# Nanobody variants against a peptidase propeptide and YPEB domain-containing protein

The nanobody covered a surface made up of the end of a helix, the loop after it, and neighbouring strands and loops, where hydrophobic side chains lay among charged ones. The target was a peptidase propeptide and YPEB domain-containing protein from Alphaproteobacteria, possibly a single domain of it.

Target sequence: MLKPILCAAALAWAVTPALAADEQDMASAEETAKVAEAIARIGCKPDPQAGVEKERDDLYEVDDAQCEIGQYDIKLNADFVITSMTLD

Starting nanobody: QVQLVESGGGVVQPGRSLRLSCAASGFTISDGFLGWYRQAPGKQRELVASIVVIVGITNYADSVKGRFTISRDNSKNTMYLQMNSLKPEDTAVYYCAKLEVVGDEFVKYWGQGTQVTVSS

Computed backbone of the complex, before any changes:
Amino acid sequence: MLKPILCAAALAWAVTPALAADEQDMASAEETAKVAEAIARIGCKPDPQAGVEKERDDLYEVDDAQCEIGQYDIKLNADFVITSMTLD
Amino acid sequence: QVQLVESGGGVVQPGRSLRLSCAASGFTISDGFLGWYRQAPGKQRELVASIVVIVGITNYADSVKGRFTISRDNSKNTMYLQMNSLKPEDTAVYYCAKLEVVGDEFVKYWGQGTQVTVSS
């Protein structure tokens, strides 16, 4: 594959978004499990590669959810209630 | 135990209406994904209409758009299919279904079906 790591260079430029993106943009393992459980009731499961995003403390997003009827983008609120589904 | 029981089928003339009911037990339809399928003699079972109840998103097969309407009454834990302007090609056994994921697998739960016959 590529030599994308460039770890030595990355340390010199710690200002990169990579330091900020991980914990703030993705749901925790516990939150992801609750989201997966919620969308399982409507016949969907998360895409393992896209994961579950946490846009704010009260908004979860599942990009490219794999549903029986197709692929959807799904949003949930802080109580893990589904608030929207959009055909992808 | 998830159970689905269809009712409301019958024999009708073309152009008439029928309303099918799907009484659910063993789960609450208010946060579920439900659908109506049909199977005509010698044909594969096909999706007719579906609803994601919590968000109210519905889908319809092209052959029934504008004639069929899926709906629900959460207080009765029941889903409905209103079938208007019926045609002979709508003749089939109609099944309601619950769709979900269990153990990372897609699973459908079926009712026993109700016969709809449209003939002169």

All structures and binding outcomes here came from computational prediction, and none was measured. Residues are numbered sequentially along each chain, without an antibody numbering scheme. Each trial made a mutation in the template, meaning the best design up to that point, and was compared with it.

## 1. V to P at position 101

In CDR3, V101 lay against target A40, G43 and C44, and its backbone hydrogen-bonded to that of A40. With proline, predicted binding was essentially unchanged, and the template kept valine.

Proline, which has no backbone NH, lost these contacts and rested on target R41. Elsewhere, binder E105 gained a salt bridge with target K45, and binder V55 reached target S84, while binder L99, D104 and F106 lost contact with target E68, K45 and C67, respectively. The gains and losses may have cancelled out.

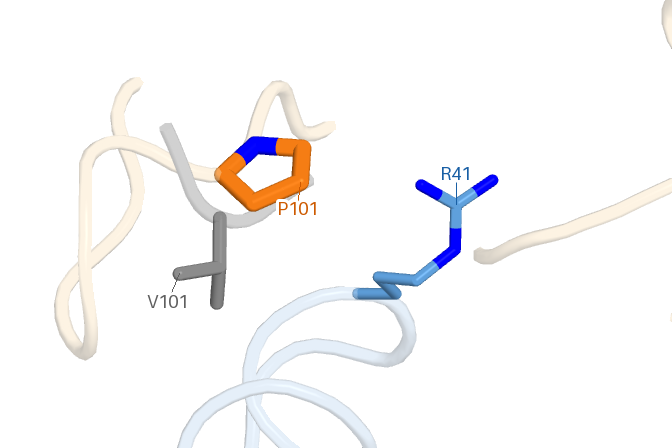
V to P at position 101 beside target R41, with the old binder laid onto the new pose, the old side chain gray, the new one orange and the target blue. Throughout, dashed lines are the polar contacts of just the one model drawn; some don't hold up in repeat predictions, and the text doesn't count them.

## 2. F to L at position 33

F33, in CDR1, touched target I42 and I69. The leucine variant was predicted to bind better and became the template. L33 kept the same partners, so a smaller aliphatic side chain may have fitted these isoleucines more comfortably than a rigid ring.

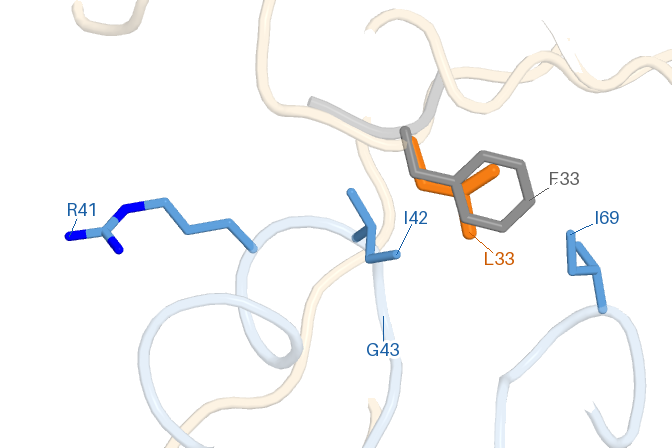
F to L at position 33, with target R41, I42, G43 and I69.

## 3. F to P at position 106

The ring of F106, in CDR3, lay across target G43, K45, Q66, C67 and E68. Proline was predicted to impair binding greatly and was not kept. The variant could not be placed reliably on the target. Proline probably covered too little of this patch, and may also have bent the loop.

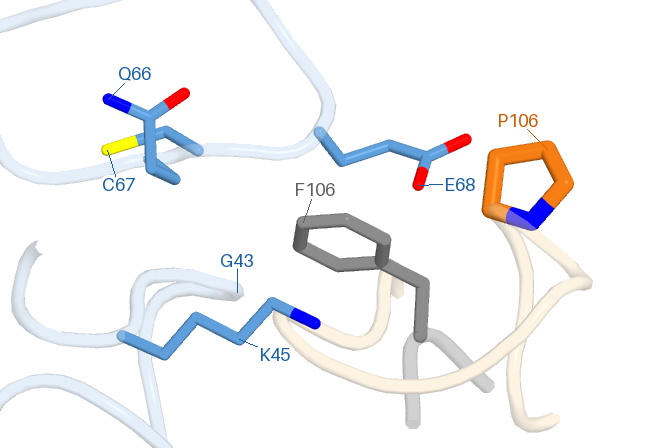
F to P at position 106, laid onto the earlier design's pose, with target G43, K45 and Q66 to E68.

## 4. L to I at position 33

Binder L33 sat against target I42 and I69. With isoleucine, predicted binding was sharply reduced, so leucine stayed. No dependable arrangement of the complex emerged. Since the two residues are isomers, shape was the likely cause: isoleucine branches at the beta carbon, putting bulk next to the backbone.

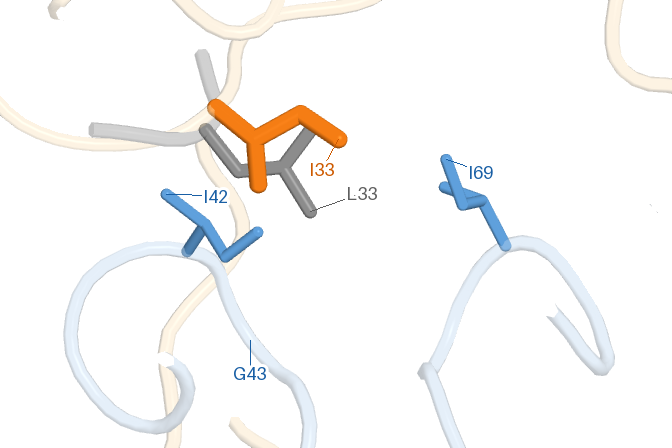
L to I at position 33, with target I42, G43 and I69.

## 5. L to M at position 99

L99, in CDR3, rested on target E68. Methionine was predicted to improve binding and joined L33 in the template. M99 only grazed target R41, I42, G43 and E68, so the contacts did not explain the gain. Its flexible, unbranched chain may have been easier to accommodate.

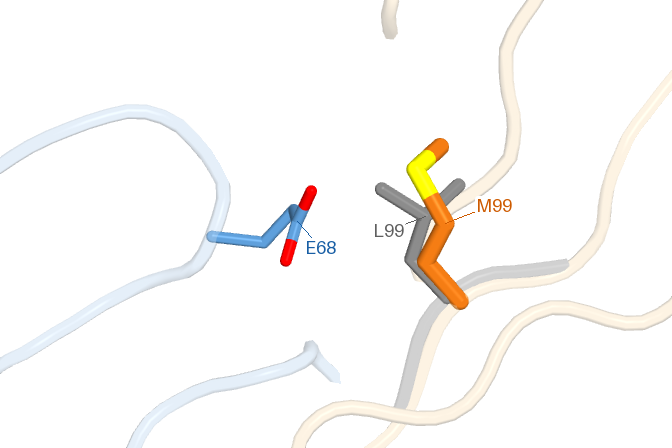
L to M at position 99, beside target E68.

## 6. V to I at position 101

Binder V101 contacted target A40, G43 and C44, with a backbone hydrogen bond to A40. The isoleucine variant was predicted to bind far worse and was dropped.

I101 preserved all of these contacts, but the salt bridge between binder D31 and target R41 disappeared. The extra bulk may have shifted the binder at the helix end, although the contacts hardly accounted for so large a loss.

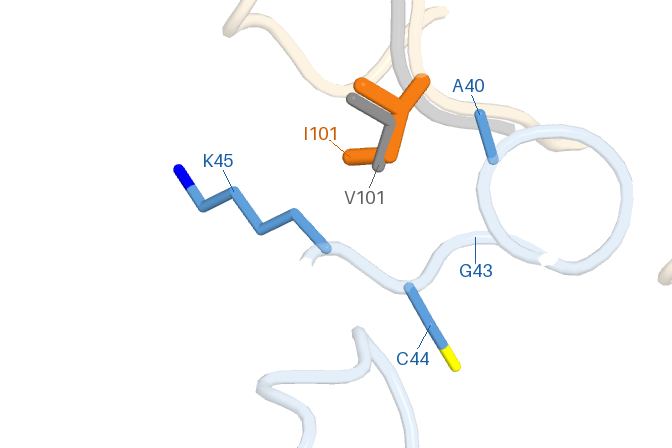
V to I at position 101, with target A40, G43, C44 and K45.

## 7. F to E at position 106

In this template, F106 touched target G43, K45, C67 and E68. Predicted binding was greatly reduced by glutamate, and phenylalanine remained. The binder's position on the target became uncertain. Although glutamate could in principle pair with target K45, it removed a broad nonpolar face and may have been repelled by target E68.

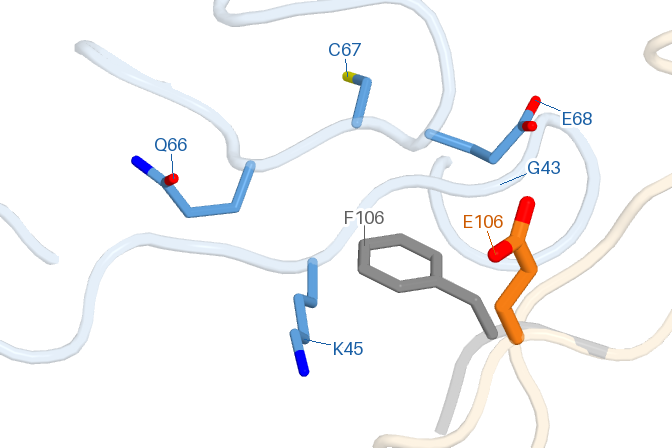
F to E at position 106, with target G43, K45 and Q66 to E68.

## 8. F to P at position 106

Proline was now tried in the template carrying M99, where F106 lay on target G43, K45, C67 and E68. This variant was also predicted to bind far worse and was set aside. Again there was no reliable placement, suggesting that methionine at position 99 could not make up for the missing aromatic ring.

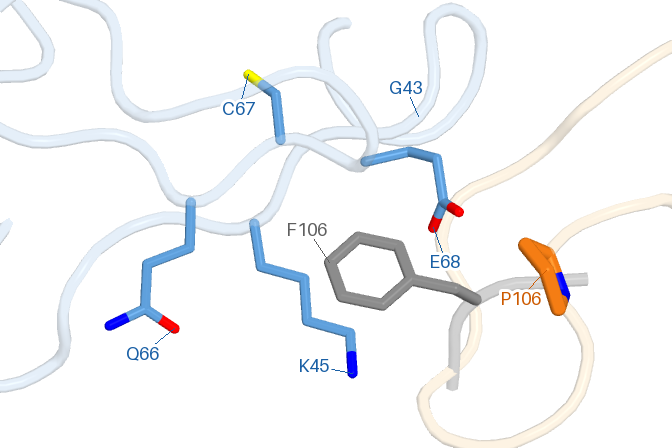
F to P at position 106, beside target G43, K45 and Q66 to E68.

## 9. G to W at position 32

G32, in CDR1, made only glancing contact with target R41 and I42. Tryptophan was predicted to impair binding, so glycine was retained.

W32 leaned on target R41, which lost both its salt bridge with binder D31 and its contact with binder E100. The large ring probably displaced the arginine's existing partners without repaying their loss.

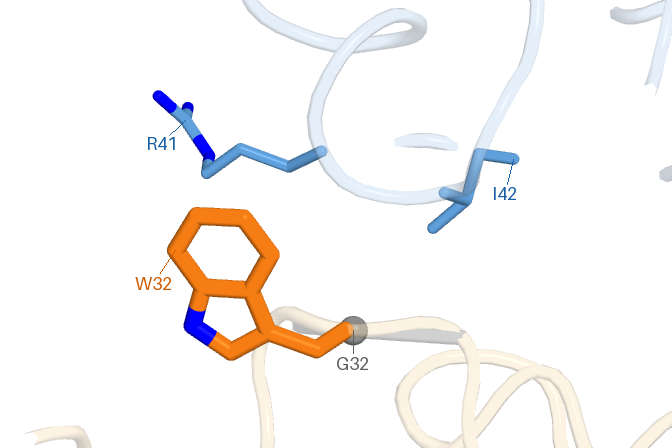
G to W at position 32, with target R41 and I42.

## 10. I to L at position 57

I57, in CDR2, touched M85 on a target strand. Predicted binding was improved with leucine, which was carried forward alongside L33 and M99. L57 held on to M85 and also reached target Y72. Moving the branch farther from the backbone probably let the side chain span both of these largely nonpolar residues.

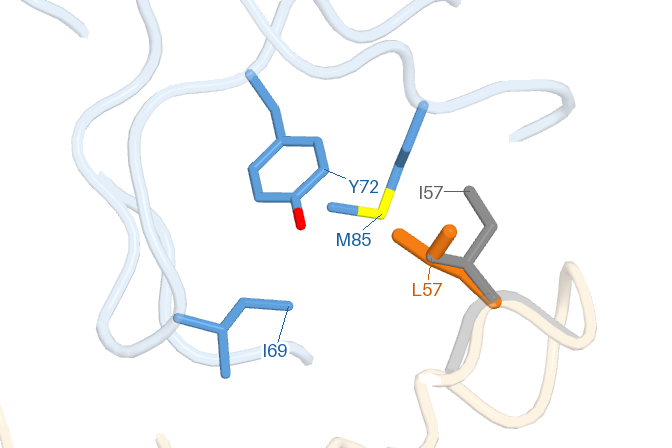
I to L at position 57, with target I69, Y72 and M85.

## 11. M to H at position 99

In the new template, M99 lay against target E68. The histidine variant was predicted to bind worse, and methionine stayed.

H99 formed a hydrogen bond to E68, but binder D31 lost its salt bridge with target R41, and binder F106 lost contact with target Q66. The new bond may not have offset those losses and the cost of taking polar groups out of water.

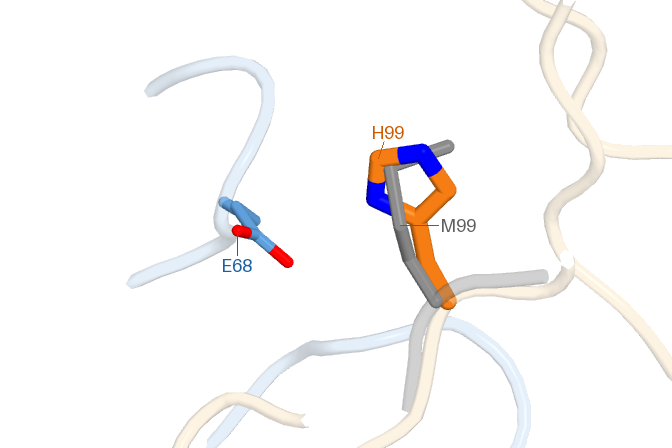
M to H at position 99, beside target E68.

## 12. V to L at position 101

Binder V101 sat on target A40, G43 and C44 and hydrogen-bonded to the A40 backbone. Predicted binding was reduced with leucine, leaving the template as it was.

L101 kept the hydrogen bond and the contacts with A40 and G43, but touched target K45 in place of C44. Binder D104 lost its backbone hydrogen bond to K45, and binder F106 came away from target K45 and Q66. The longer side chain seemed to intrude on the rest of CDR3.

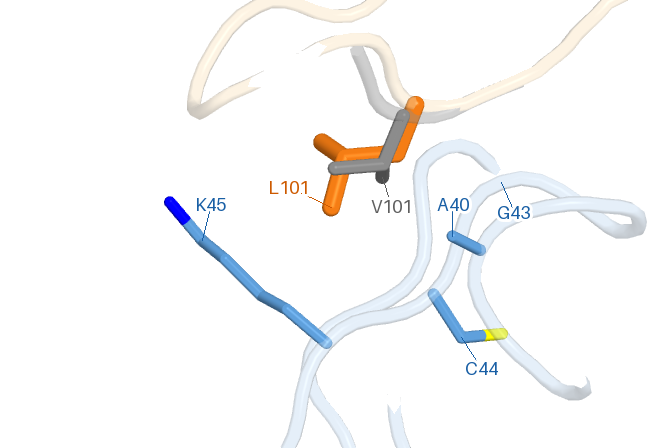
V to L at position 101, with target A40, G43, C44 and K45.

## 13. L to F at position 33

Binder L33 contacted target I42 and I69. Phenylalanine was predicted to impair binding, in agreement with trial 2, and was not adopted. F33 touched both isoleucines and also target G43, while binder M99 lost contact with target E68. The ring may have crowded this part of the interface.

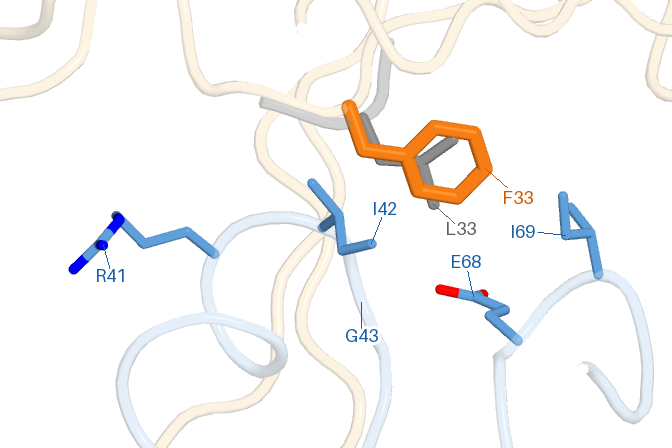
L to F at position 33, with target R41 to G43, E68 and I69.

## 14. L to W at position 33

Tryptophan replaced the binder leucine that rested on target I42 and I69. The variant was predicted to bind much worse, and leucine was kept.

W33 reached target I42, C44, C67, I69, Y72 and M85, so a shortage of contacts was not the explanation. The indole was probably too large to fit without strain, continuing the trend seen with phenylalanine.

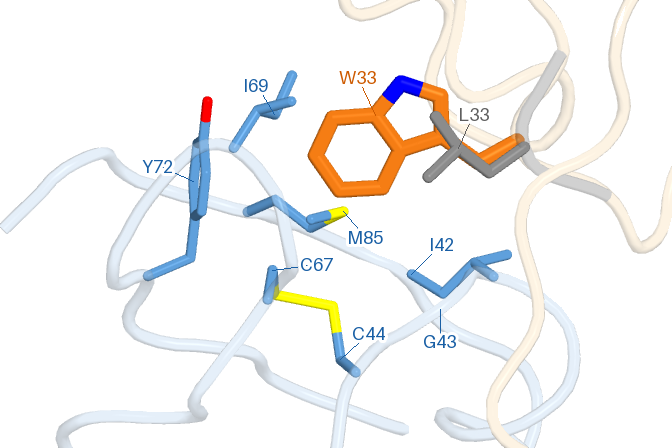
L to W at position 33, with target I42 to C44, C67, I69, Y72 and M85.

## 15. F to H at position 106

Binder F106 covered target G43, K45, Q66, C67 and E68. Histidine was predicted to impair binding severely and was discarded. The prediction gave no trustworthy complex. Aromaticity alone was apparently insufficient, perhaps because histidine is smaller and more polar than phenylalanine.

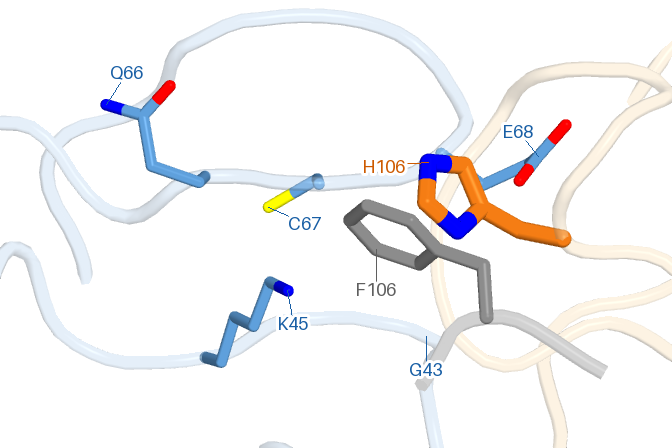
F to H at position 106, laid onto the earlier design's pose, with target G43, K45 and Q66 to E68.

## 16. L to V at position 33

Binder L33 bridged target I42 and I69. With valine, predicted binding was much reduced, and the template was retained.

V33 touched only I42, and target R41 lost its interactions with binder D31 and E100. Valine was probably too short to reach I69, and it shared the beta branch of isoleucine, which had also fared badly here.

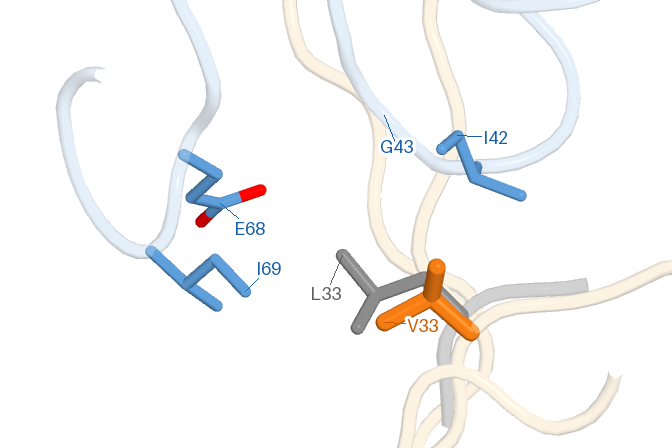
L to V at position 33, with target I42, G43, E68 and I69.

## 17. F to K at position 106

Lysine replaced the binder ring lying over target G43, K45, Q66, C67 and E68. The variant was predicted to bind far worse and was not kept. Its placement on the target was unresolved. Since both charges, histidine and proline all did poorly, this patch probably needed a flat nonpolar face despite its own charged residues.

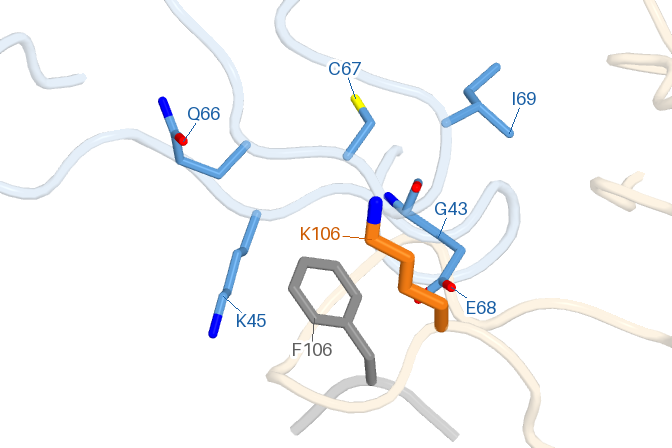
F to K at position 106, laid onto the earlier design's pose, with target G43, K45 and Q66 to I69.

## The final design and what the target wants

The best design combined F to L at position 33, L to M at position 99 and I to L at position 57. It was predicted to bind far better than the starting nanobody, and its interface was modelled with confidence.

Final nanobody: QVQLVESGGGVVQPGRSLRLSCAASGFTISDGLLGWYRQAPGKQRELVASIVVIVGLTNYADSVKGRFTISRDNSKNTMYLQMNSLKPEDTAVYYCAKMEVVGDEFVKYWGQGTQVTVSS

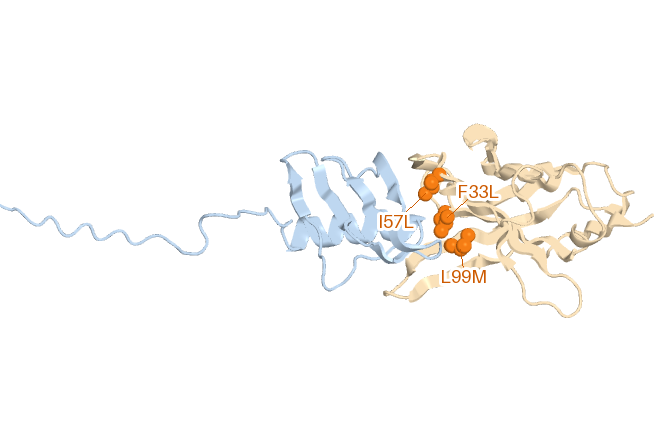
The whole final complex, with the target pale blue, the binder pale orange and the side chains that differ from the start as orange spheres.

The predictions favored closely fitted nonpolar side chains, with binder positions 106, 33 and 101 the most sensitive. Position 106 called for phenylalanine over target G43, K45 and Q66 to E68. Position 33 did best with leucine against target I42 and I69, while phenylalanine was poorer, and tryptophan and the beta-branched isoleucine and valine were far poorer. Position 101 suited a compact residue at the helix end: valine, or proline in the one background where it was tried, but neither isoleucine nor leucine.

Leucine was also favored at binder position 57, against target Y72 and M85, and methionine at position 99, beside target E68. Around these, the final model had salt bridges from binder D31 to target R41 and from binder K108 to target E68, plus hydrogen bonds from binder N59 to target Y72 and from binder D104 to target K45. Binder V52, I54 and V55 added nonpolar contact. None of these surrounding residues was mutated, so their individual worth remained untested.

The predictions argued against charged, polar or proline replacements for binder F106, tryptophan at position 32 and histidine at position 99. Several poorer variants lost the salt bridge to target R41, which suggested that it was worth preserving. An added contact or hydrogen bond did not by itself improve predicted binding.